# Mutations in a minibinder against a gp53-like domain-containing protein

The binder covered a surface of β-strands and flanking loops on a gp53-like domain-containing protein from Enterobacteriaceae. This surface combined exposed backbone groups with polar and hydrophobic side chains. All structures and binding outcomes were estimated by computation, and none was measured.

Target sequence: MMPFARYFCIFINVGLGGGAKLAAAIGAGGTPGYISIPCLIAGVEKKIVIQWGWNAAKPSTTGGDGNTIVFPIAFDTACAAVVATYDNVSGSVPIHSTGGYTTTSFLLRCSVSSGSYYYRWIAVGY

Starting 93-residue binder: QKKLSSEKNLKLLERFYDELQKMLSKYFEEKKSTKEQVMTYNRVMSDLIVKISQFKNEGDVSRSEVKEVMRNSAKEFSKVFPDIDFKAFLKKF

Predicted complex (target, then binder):
């Protein structure tokens, strides 16, 4: 019968990297939702978070503003990028933009003076 | 006269939206939030954008309509932000 110490030594001897010791990914489905994936960034244990949602853009022809949309969870360090796509395939599709990324939120704007335009968005960060 | 009053009422609602966004964005930056707080914020703020767009298209917005929208929004937020006095916030408008 192998003692516990032998099983532990076998694990070490096969040279499993730091990634094999990371926690499992966790998340919450639905809309909005997120997944948090443990990983190594520059050798440091961190998590990559992917988030998504469905929200109205603020209509504005002047720019410099938008609808502040709050992420389901805050990023620890930074929001790296947000992409959004108009959630309809009929009618005119207004030009939109995202910006003002923080660890908690981003801005979503469309270049029209008024109207109700909903977008699906995906954000990635760490 | 009526057109001018309607424009003032719409601007009041737009200031309400802007001030809410500013205050609650800061809240989320400074405090640990619940999922319910985040979901309510995003829903109510999107609803406000839609309502403002509807009023712009109508072009005849009464003070009572705007005040009802503001009260309803504040009521929704009071349910999930017990540490914020939305009655005091409403008095600014």
């Amino acid at each position: 019968m192998m003692p516990f110490a032998r099983y532990f030594c076998i694990f070490i001897n096969v040279g499993l990297g730091g990634g094999a010791k990371l926690a499992a990914a966790i998340g919450a489905g639905g809309t909005p939702g997120y997944i948090s994936i443990p990983c190594l960034i520059a050798g440091v244990e961190k998590k990559i978070v992917i988030q998504w949602g469905w929200n109205a853009a603020k209509p504005s022809t002047t720019g410099g503003d938008g609808n502040t949309i709050v992420f389901p969870i805050a990023f620890d360090t930074a929001c790296a990028a947000v992409v959004a796509t108009y959630d309809n395939v009929s009618g005119s599709v207004p030009i939109h933009s995202t910006g003002g990324y923080t660890t908690t939120s981003f801005l979503l704007r469309c270049s029209v003076s008024s109207g109700s335009y909903y977008y699906r968005w995906i954000a990635v960060g760490y | 006269q009526k057109k001018l009053s309607s424009e003032k009422n719409l601007k009041l609602l737009e200031r309400f939206y802007d001030e809410l966004q500013k205050m609650l964005s800061k809240y989320f930056e400074e405090k640990k939030s619940t999922k319910e707080q985040v979901m309510t914020y995003n829903r109510v703020m999107s609803d406000l954008i839609v309502k403002i767009s509807q009023f712009k298209n109508e072009g005849d917005v009464s003070r009572s309509e705007v005040k009802e929208v503001m009260r309803n929004s504040a009521k929704e937020f009071s349910k999930v932000f017990p540490d914020i006095d939305f009655k005091a916030f409403l008095k600014k408008f």

Binder helix 1 lay against target K58 and the stretch from G66 to V70. Helix 2 ran from target P32 and V70, past A56 and Y118, to the S113–S116 loop. Each mutant was made from, and compared with, the best design so far, termed the incumbent. All mutations were in the binder.

## 1. F28->M/S33->Y

With F28->M/S33->Y, binding was expected to increase relative to the starting design. Binder S33, in a loop, had made no steady contact. Tyrosine there rested against target V70, I73 and T104 and hydrogen-bonded to the backbone of F71 and A74. Binder M28 touched target V70 as phenylalanine had, so the tyrosine's ring and hydroxyl offered a plausible explanation, although neither mutation was isolated. Both were carried forward.

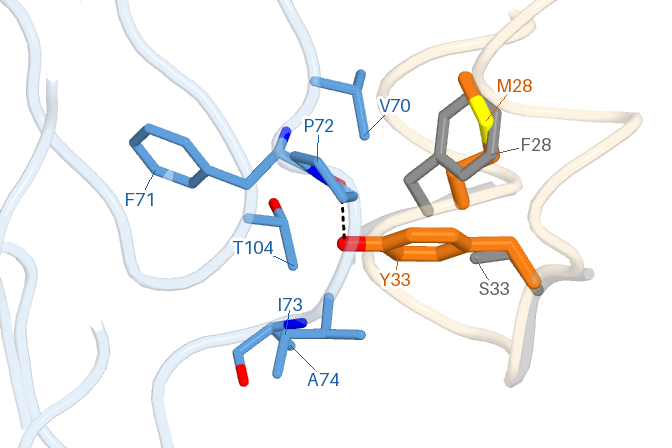
S33->Y and F28->M beside target V70–A74 and T104, with old side chains gray, new ones orange and target residues blue. In every panel, a dashed line is a polar contact in that particular model; only those that persist from model to model count as bonds in the text.

## 2. Q21->N/N42->T/S46->N

When Q21->N/N42->T/S46->N was introduced, predicted binding declined sharply. Binder Q21, N42 and S46 had hydrogen-bonded to the backbone of target T68, V70 and A56, respectively. Such bonds depend on side-chain reach and may have been disrupted, but the mutant could not be placed reliably on the target. It was discarded.

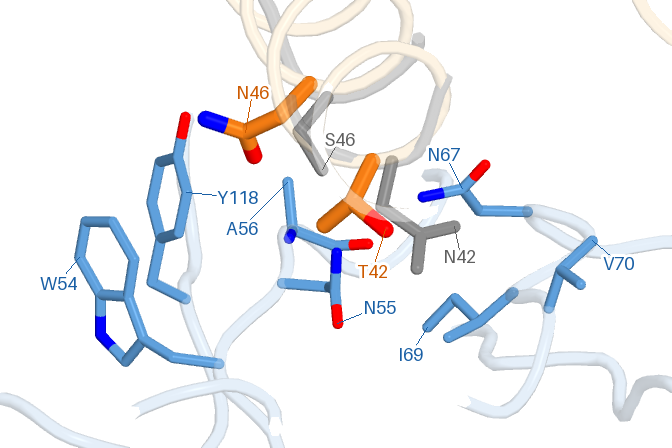
S46->N and N42->T laid onto the incumbent's pose, near target N55, A56, N67, V70 and Y118.

## 3. S53->K/N57->G

Applied to the incumbent, S53->K/N57->G strongly disfavored modelled binding. Binder S53 and N57 had hydrogen-bonded to the target loop at G115 and S114. The mutant adopted a different pose, in which G57 had no steady partner and K53 formed a salt bridge with target D87. That charge pair apparently did not compensate for the original arrangement, and neither mutation was kept.

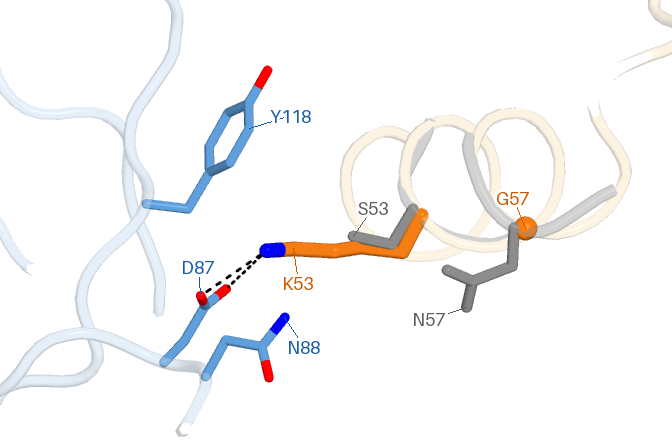
S53->K and N57->G, with the old binder laid onto the new pose, near target D87, N88 and Y118.

## 4. E14->Q/S46->D/N57->E

E14->Q/S46->D/N57->E was predicted to enhance affinity over the incumbent. In helix 2, D46 kept serine's contacts with the target A56 backbone and Y118, and added hydrogen bonds to target N55 and N67 and packing against N55 and A56. A carboxylate can accept bonds from both asparagine amides, which probably suited this site. Binder E57 kept the bond to target S114 and also packed against it, while position 14 remained out of contact and I49 lost its contact with target A56. All three mutations were carried forward, their separate shares unresolved.

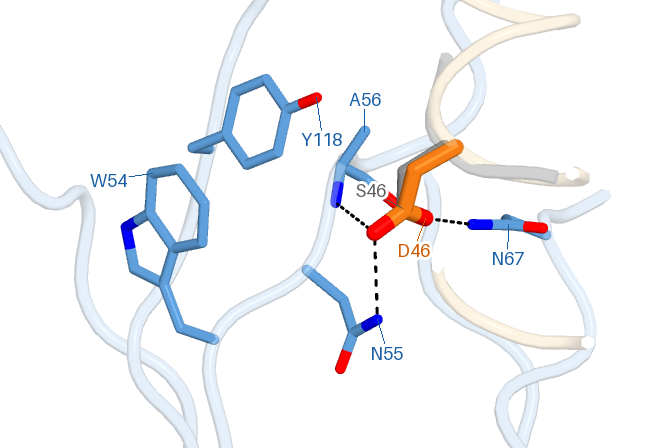
S46->D among target W54, N55, A56, N67 and Y118.

## 5. S25->K/V38->L/E57->P

With S25->K/V38->L/E57->P, binding was expected to fall far below that of the incumbent, which was retained. Binder V38 had sat against target V70 and P72, E57 had bonded to target S114, and S25 had grazed target T68. No dependable pose emerged. Leucine may have crowded its site, or proline, which lacks a backbone NH, may have distorted helix 2.

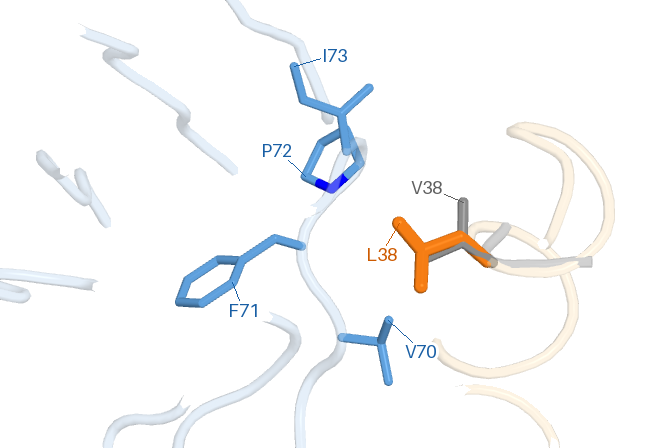
V38->L laid onto the incumbent's pose, beside target V70–I73.

## 6. V50->G/K56->R/E57->Q

On introduction of V50->G/K56->R/E57->Q, computed binding dropped steeply. Binder V50 had covered target S116 and Y118, while K56 and E57 had engaged target S113 and S114. Glycine removes hydrophobic surface and tends to destabilize helices, a possible cause, but the pose was too uncertain to interpret. The mutant was set aside.

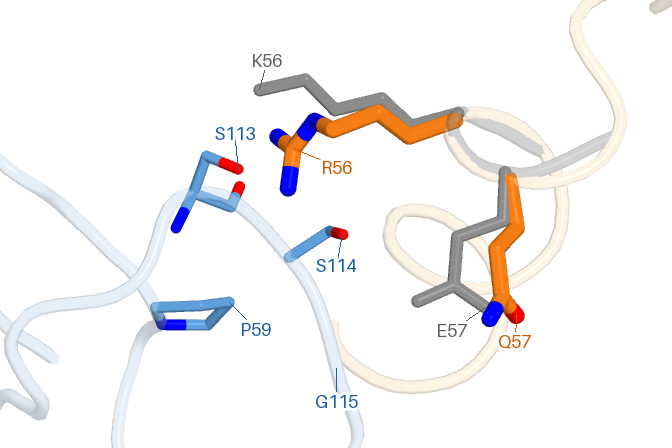
K56->R and E57->Q laid onto the incumbent's pose, near target P59 and S113–G115.

## 7. Y17->I/N42->H/E57->K

Y17->I/N42->H/E57->K weighed heavily against predicted binding and was not kept. Each replaced residue had made a hydrogen bond: Y17 to target N67, N42 to the target V70 backbone, and E57 to target S114. A histidine ring may have fitted poorly where the compact amide met the strand, although no trustworthy complex was obtained to show this.

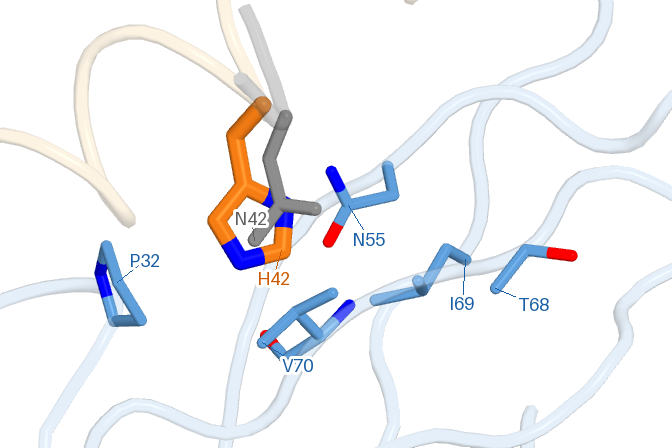
N42->H laid onto the incumbent's pose, near target P32, N55 and T68–V70.

## 8. S25->G/Y33->A/D47->L

Compared with the incumbent, S25->G/Y33->A/D47->L was predicted to reduce affinity. Binder A33 lost all of tyrosine's packing and backbone bonds, a likely contributor. G25 gave up a faint contact with target T68, and L47, like aspartate, only brushed target Y118. Helix 1 also lost its contacts with target K58 and a bond to T68. The incumbent stood.

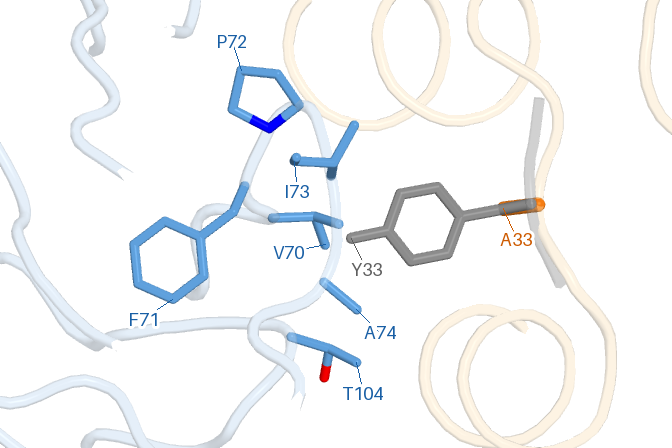
Y33->A beside target V70–A74 and T104.

## 9. Q21->V/I49->L

With Q21->V/I49->L, binding was expected to stay about level with the incumbent. Binder L49 lay against target K58 and N67, as isoleucine had. V21 could not reproduce glutamine's hydrogen bonds to target T68, and binder Y17 and D18 disengaged from target K58. These losses were either inexpensive or offset by new contacts from M39 to target P32 and from E57 to the target G115 backbone. The mutant was not adopted.

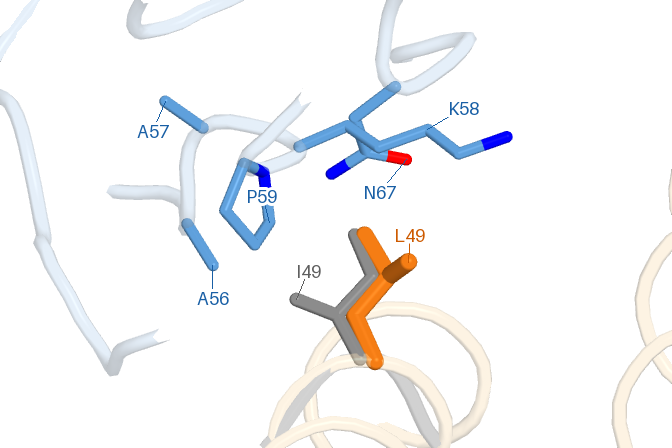
I49->L beside target A56–P59 and N67.

## 10. Q21->H/D46->Q

When Q21->H/D46->Q was introduced, modelled binding deteriorated greatly, and the incumbent remained. Binder Q21 had bonded to target T68, and D46 to target N55, A56 and N67. Glutamine, longer than aspartate and uncharged, may have mismatched that polar site. Without a credible pose, neither new side chain could be assessed directly.

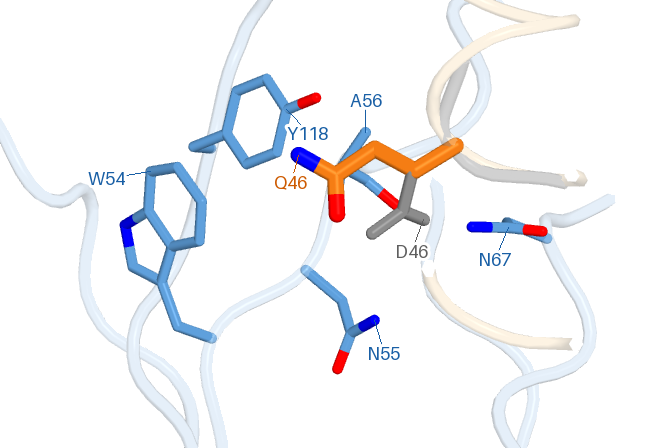
D46->Q laid onto the incumbent's pose, among target W54–A56, N67 and Y118.

## 11. I49->M/E57->Y

Applied to the incumbent, I49->M/E57->Y strongly disfavored computed binding and was dropped. Binder M49 spread beyond isoleucine's partners, target K58 and N67, to A56, A57 and P59. However, Y57 lost contact with target S114, binder K56 lost its bond to target S113, and Y17 and D18 parted from target K58. Methionine's wider reach may have come at the expense of neighboring interactions.

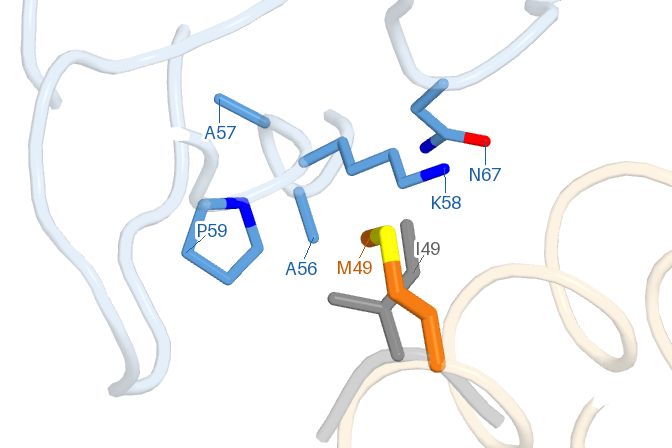
I49->M beside target A56–P59 and N67.

## 12. S25->I/V38->T

S25->I/V38->T was predicted to reduce affinity greatly and was not retained. Binder I25 packed against target T68, which serine had scarcely reached. T38 kept valine's contact with target V70 but not P72, and helix 1 again released target K58. Threonine replaces a methyl group with a hydroxyl, which may have been costly beside nonpolar residues, although added bulk at position 25 could also have contributed.

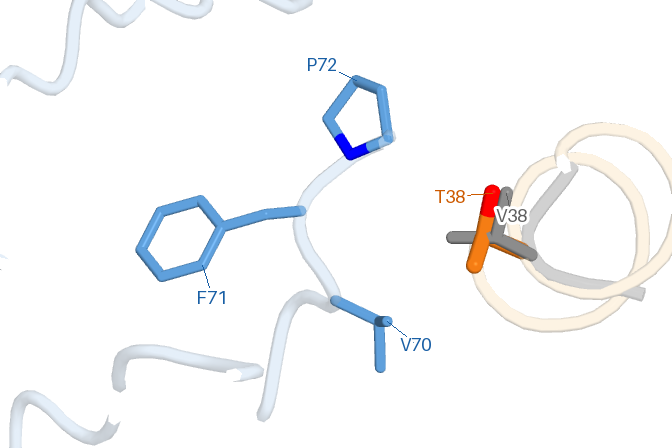
V38->T beside target V70, F71 and P72.

## 13. Y17->S/S25->H/M28->W

With Y17->S/S25->H/M28->W, binding was expected to decrease steeply. Binder S17 lost tyrosine's contacts with target K58 and N67, and the salt bridge from binder D18 disappeared. H25 gained packing against target T68, and W28 stayed on target V70. The two large rings may have shifted helix 1, but the contacts did not single out a cause. The incumbent was kept.

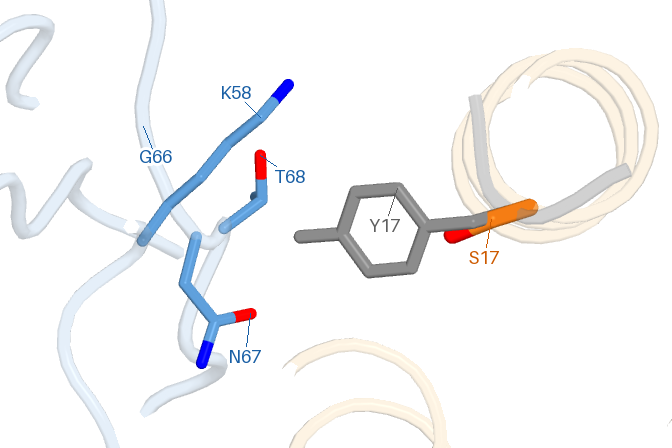
Y17->S near target K58 and G66–T68.

## 14. Y17->D/E57->H

When Y17->D/E57->H was introduced, predicted binding held roughly steady. Binder D17 lost the bond to target N67 and only skimmed K58, while H57 made no lasting contact. Neither the tyrosine ring nor the bond to target S114 therefore appeared essential, although aspartate's negative charge near the lysine may have offered some compensation. The incumbent was unchanged.

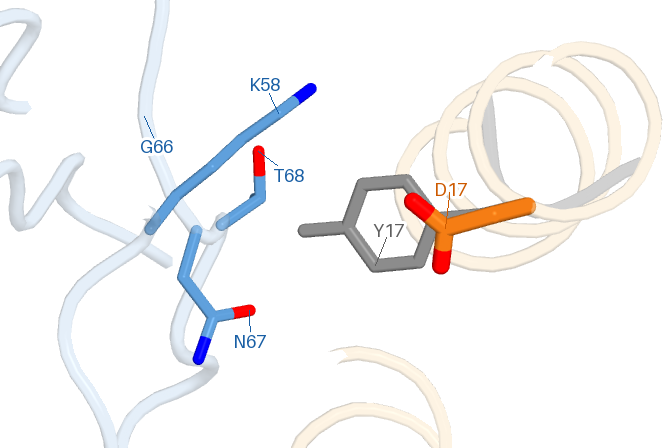
Y17->D near target K58 and G66–T68.

## 15. M28->F/Y33->S/D46->S

M28->F/Y33->S/D46->S, which restored three starting residues, strongly disfavored modelled binding. Binder F28 still touched target V70, but S33 lost tyrosine's contacts and S46 lost the hydrogen bonds to target N55 and N67. The result supported a role for Y33 and D46 without separating them, and the reversions were discarded.

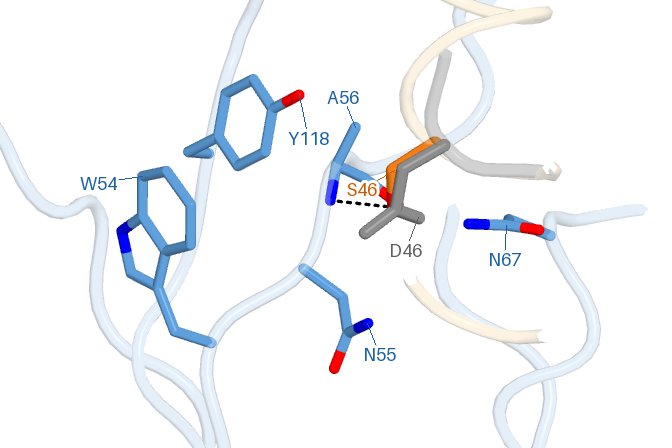
D46->S among target W54–A56, N67 and Y118.

## 16. L20->S/K35->L/V38->A

Compared with the incumbent, L20->S/K35->L/V38->A was predicted to enhance affinity. In helix 2, A38 kept contact with target V70 and gave up P72, which binder L35 covered where lysine had made no steady contact. Position 20 remained off the interface. Binder Y33, M39 and N42 gained packing against target A74, P32 and I69, respectively, although E57 lost its bond to target S114. Alanine may have let the helix settle closer while leucine supplied hydrophobic surface. All three mutations were carried forward.

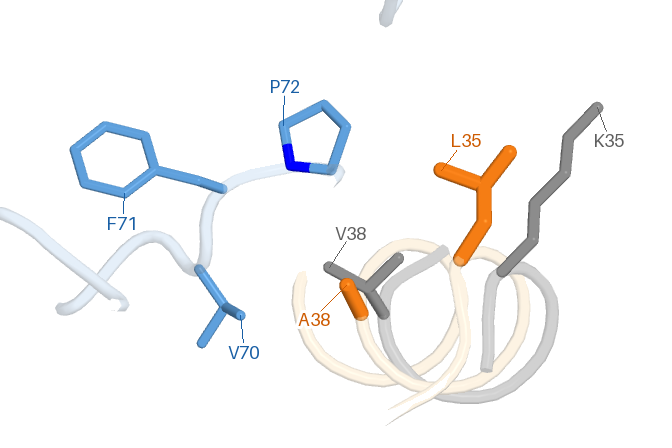
V38->A and K35->L beside target V70, F71 and P72.

## 17. A38->I/D47->F/K56->H

With A38->I/D47->F/K56->H, binding was expected to fall well below that of the incumbent. Binder I38 reached target P72 as well as V70, but the recently gained packing against target A74 and I69 vanished, as if the larger side chain had propped the helix away. F47 found no steady partner, and H56 exchanged lysine's bond to the target S113 backbone for contact with S114. Given the large predicted loss, none was kept.

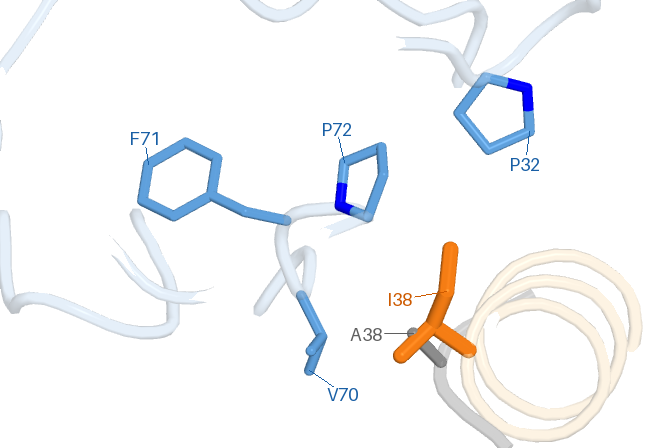
A38->I near target P32 and V70–P72.

## 18. D46->E/I49->A/K56->E

On introduction of D46->E/I49->A/K56->E, computed binding declined sharply. Binder E46 kept the bond to the target A56 backbone but lost those to N55 and N67. A49 seemed too small to replace isoleucine against target A56, K58 and N67, and binder E56 lost the bond to target S113. These losses along helix 2 probably accumulated, and the mutant was rejected.

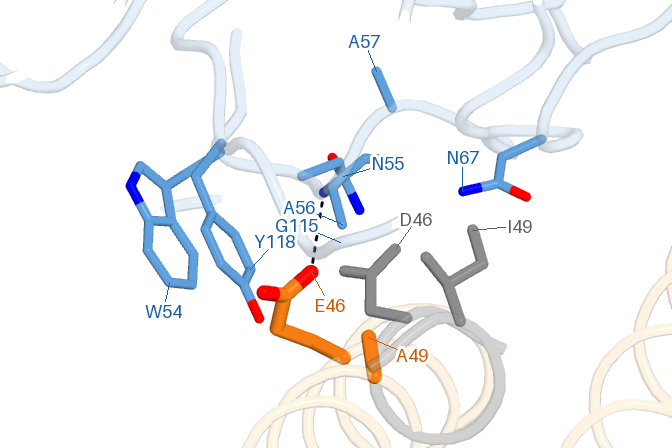
D46->E and I49->A among target W54–A57, N67, G115 and Y118.

## 19. M45->R/D46->E

Applied to the incumbent, M45->R/D46->E disfavored predicted binding and was not adopted. Binder R45, like methionine, hardly reached target N67. E46 bonded to target N55 and the A56 backbone but not to N67. Binder Y41 also lost its bond to target T68, and I49 its packing against target A56 and K58. Glutamate's extra methylene may have spoiled the fit, although an effect of arginine could not be excluded.

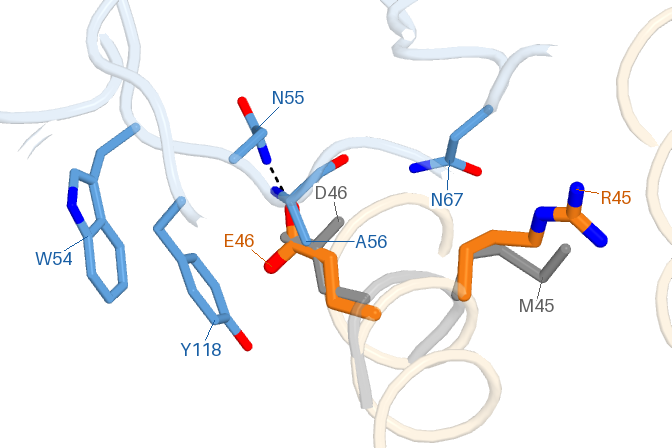
D46->E and M45->R near target W54–A56, N67 and Y118.

## The final design and the target's preferences

Mutant 16 was the best design overall, with predicted binding far better than at the start. It carried E14->Q/L20->S/F28->M/S33->Y/K35->L/V38->A/S46->D/N57->E, and its interface was modelled with confidence.

Final sequence: QKKLSSEKNLKLLQRFYDESQKMLSKYMEEKKYTLEQAMTYNRVMDDLIVKISQFKEEGDVSRSEVKEVMRNSAKEFSKVFPDIDFKAFLKKF

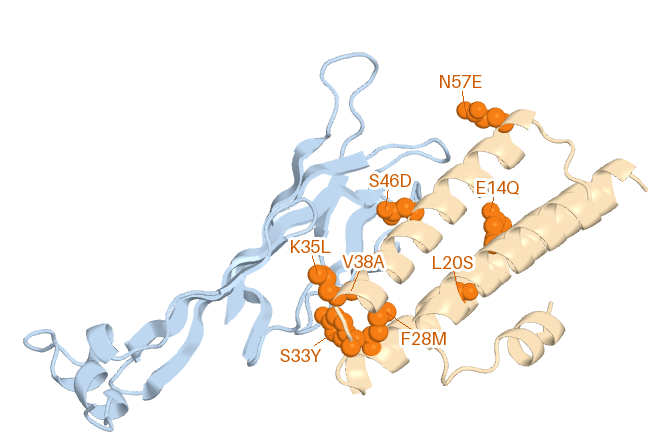
The final complex, with the target pale blue, the binder pale orange and side chains that differ from the start as orange spheres.

Because mutations came in groups, preferences at single positions remained inferences. The predictions favored tyrosine at binder position 33, packing against target V70, A74 and T104 while bonding to the loop backbone, and aspartate at 46, bridging target N55 and N67. Around target V70 and P72 they favored nonpolar side chains of modest size: methionine at 28, leucine at 35 and alanine at 38.

The favored interface also kept hydrogen bonds from binder Y41 and N42 to the target strand backbone, and from S53 and K56 to the target loop backbone. Between them it used aliphatic packing, with isoleucine or leucine at 49 and valine at 50. Positions 17, 21 and 57 each tolerated a substitution that removed hydrogen bonds.

The predictions disfavored combinations that shrank binder residues 33, 49 or 50, replaced N42, D46, S53 or K56, added bulk at 25, or put a large or polar side chain at 38.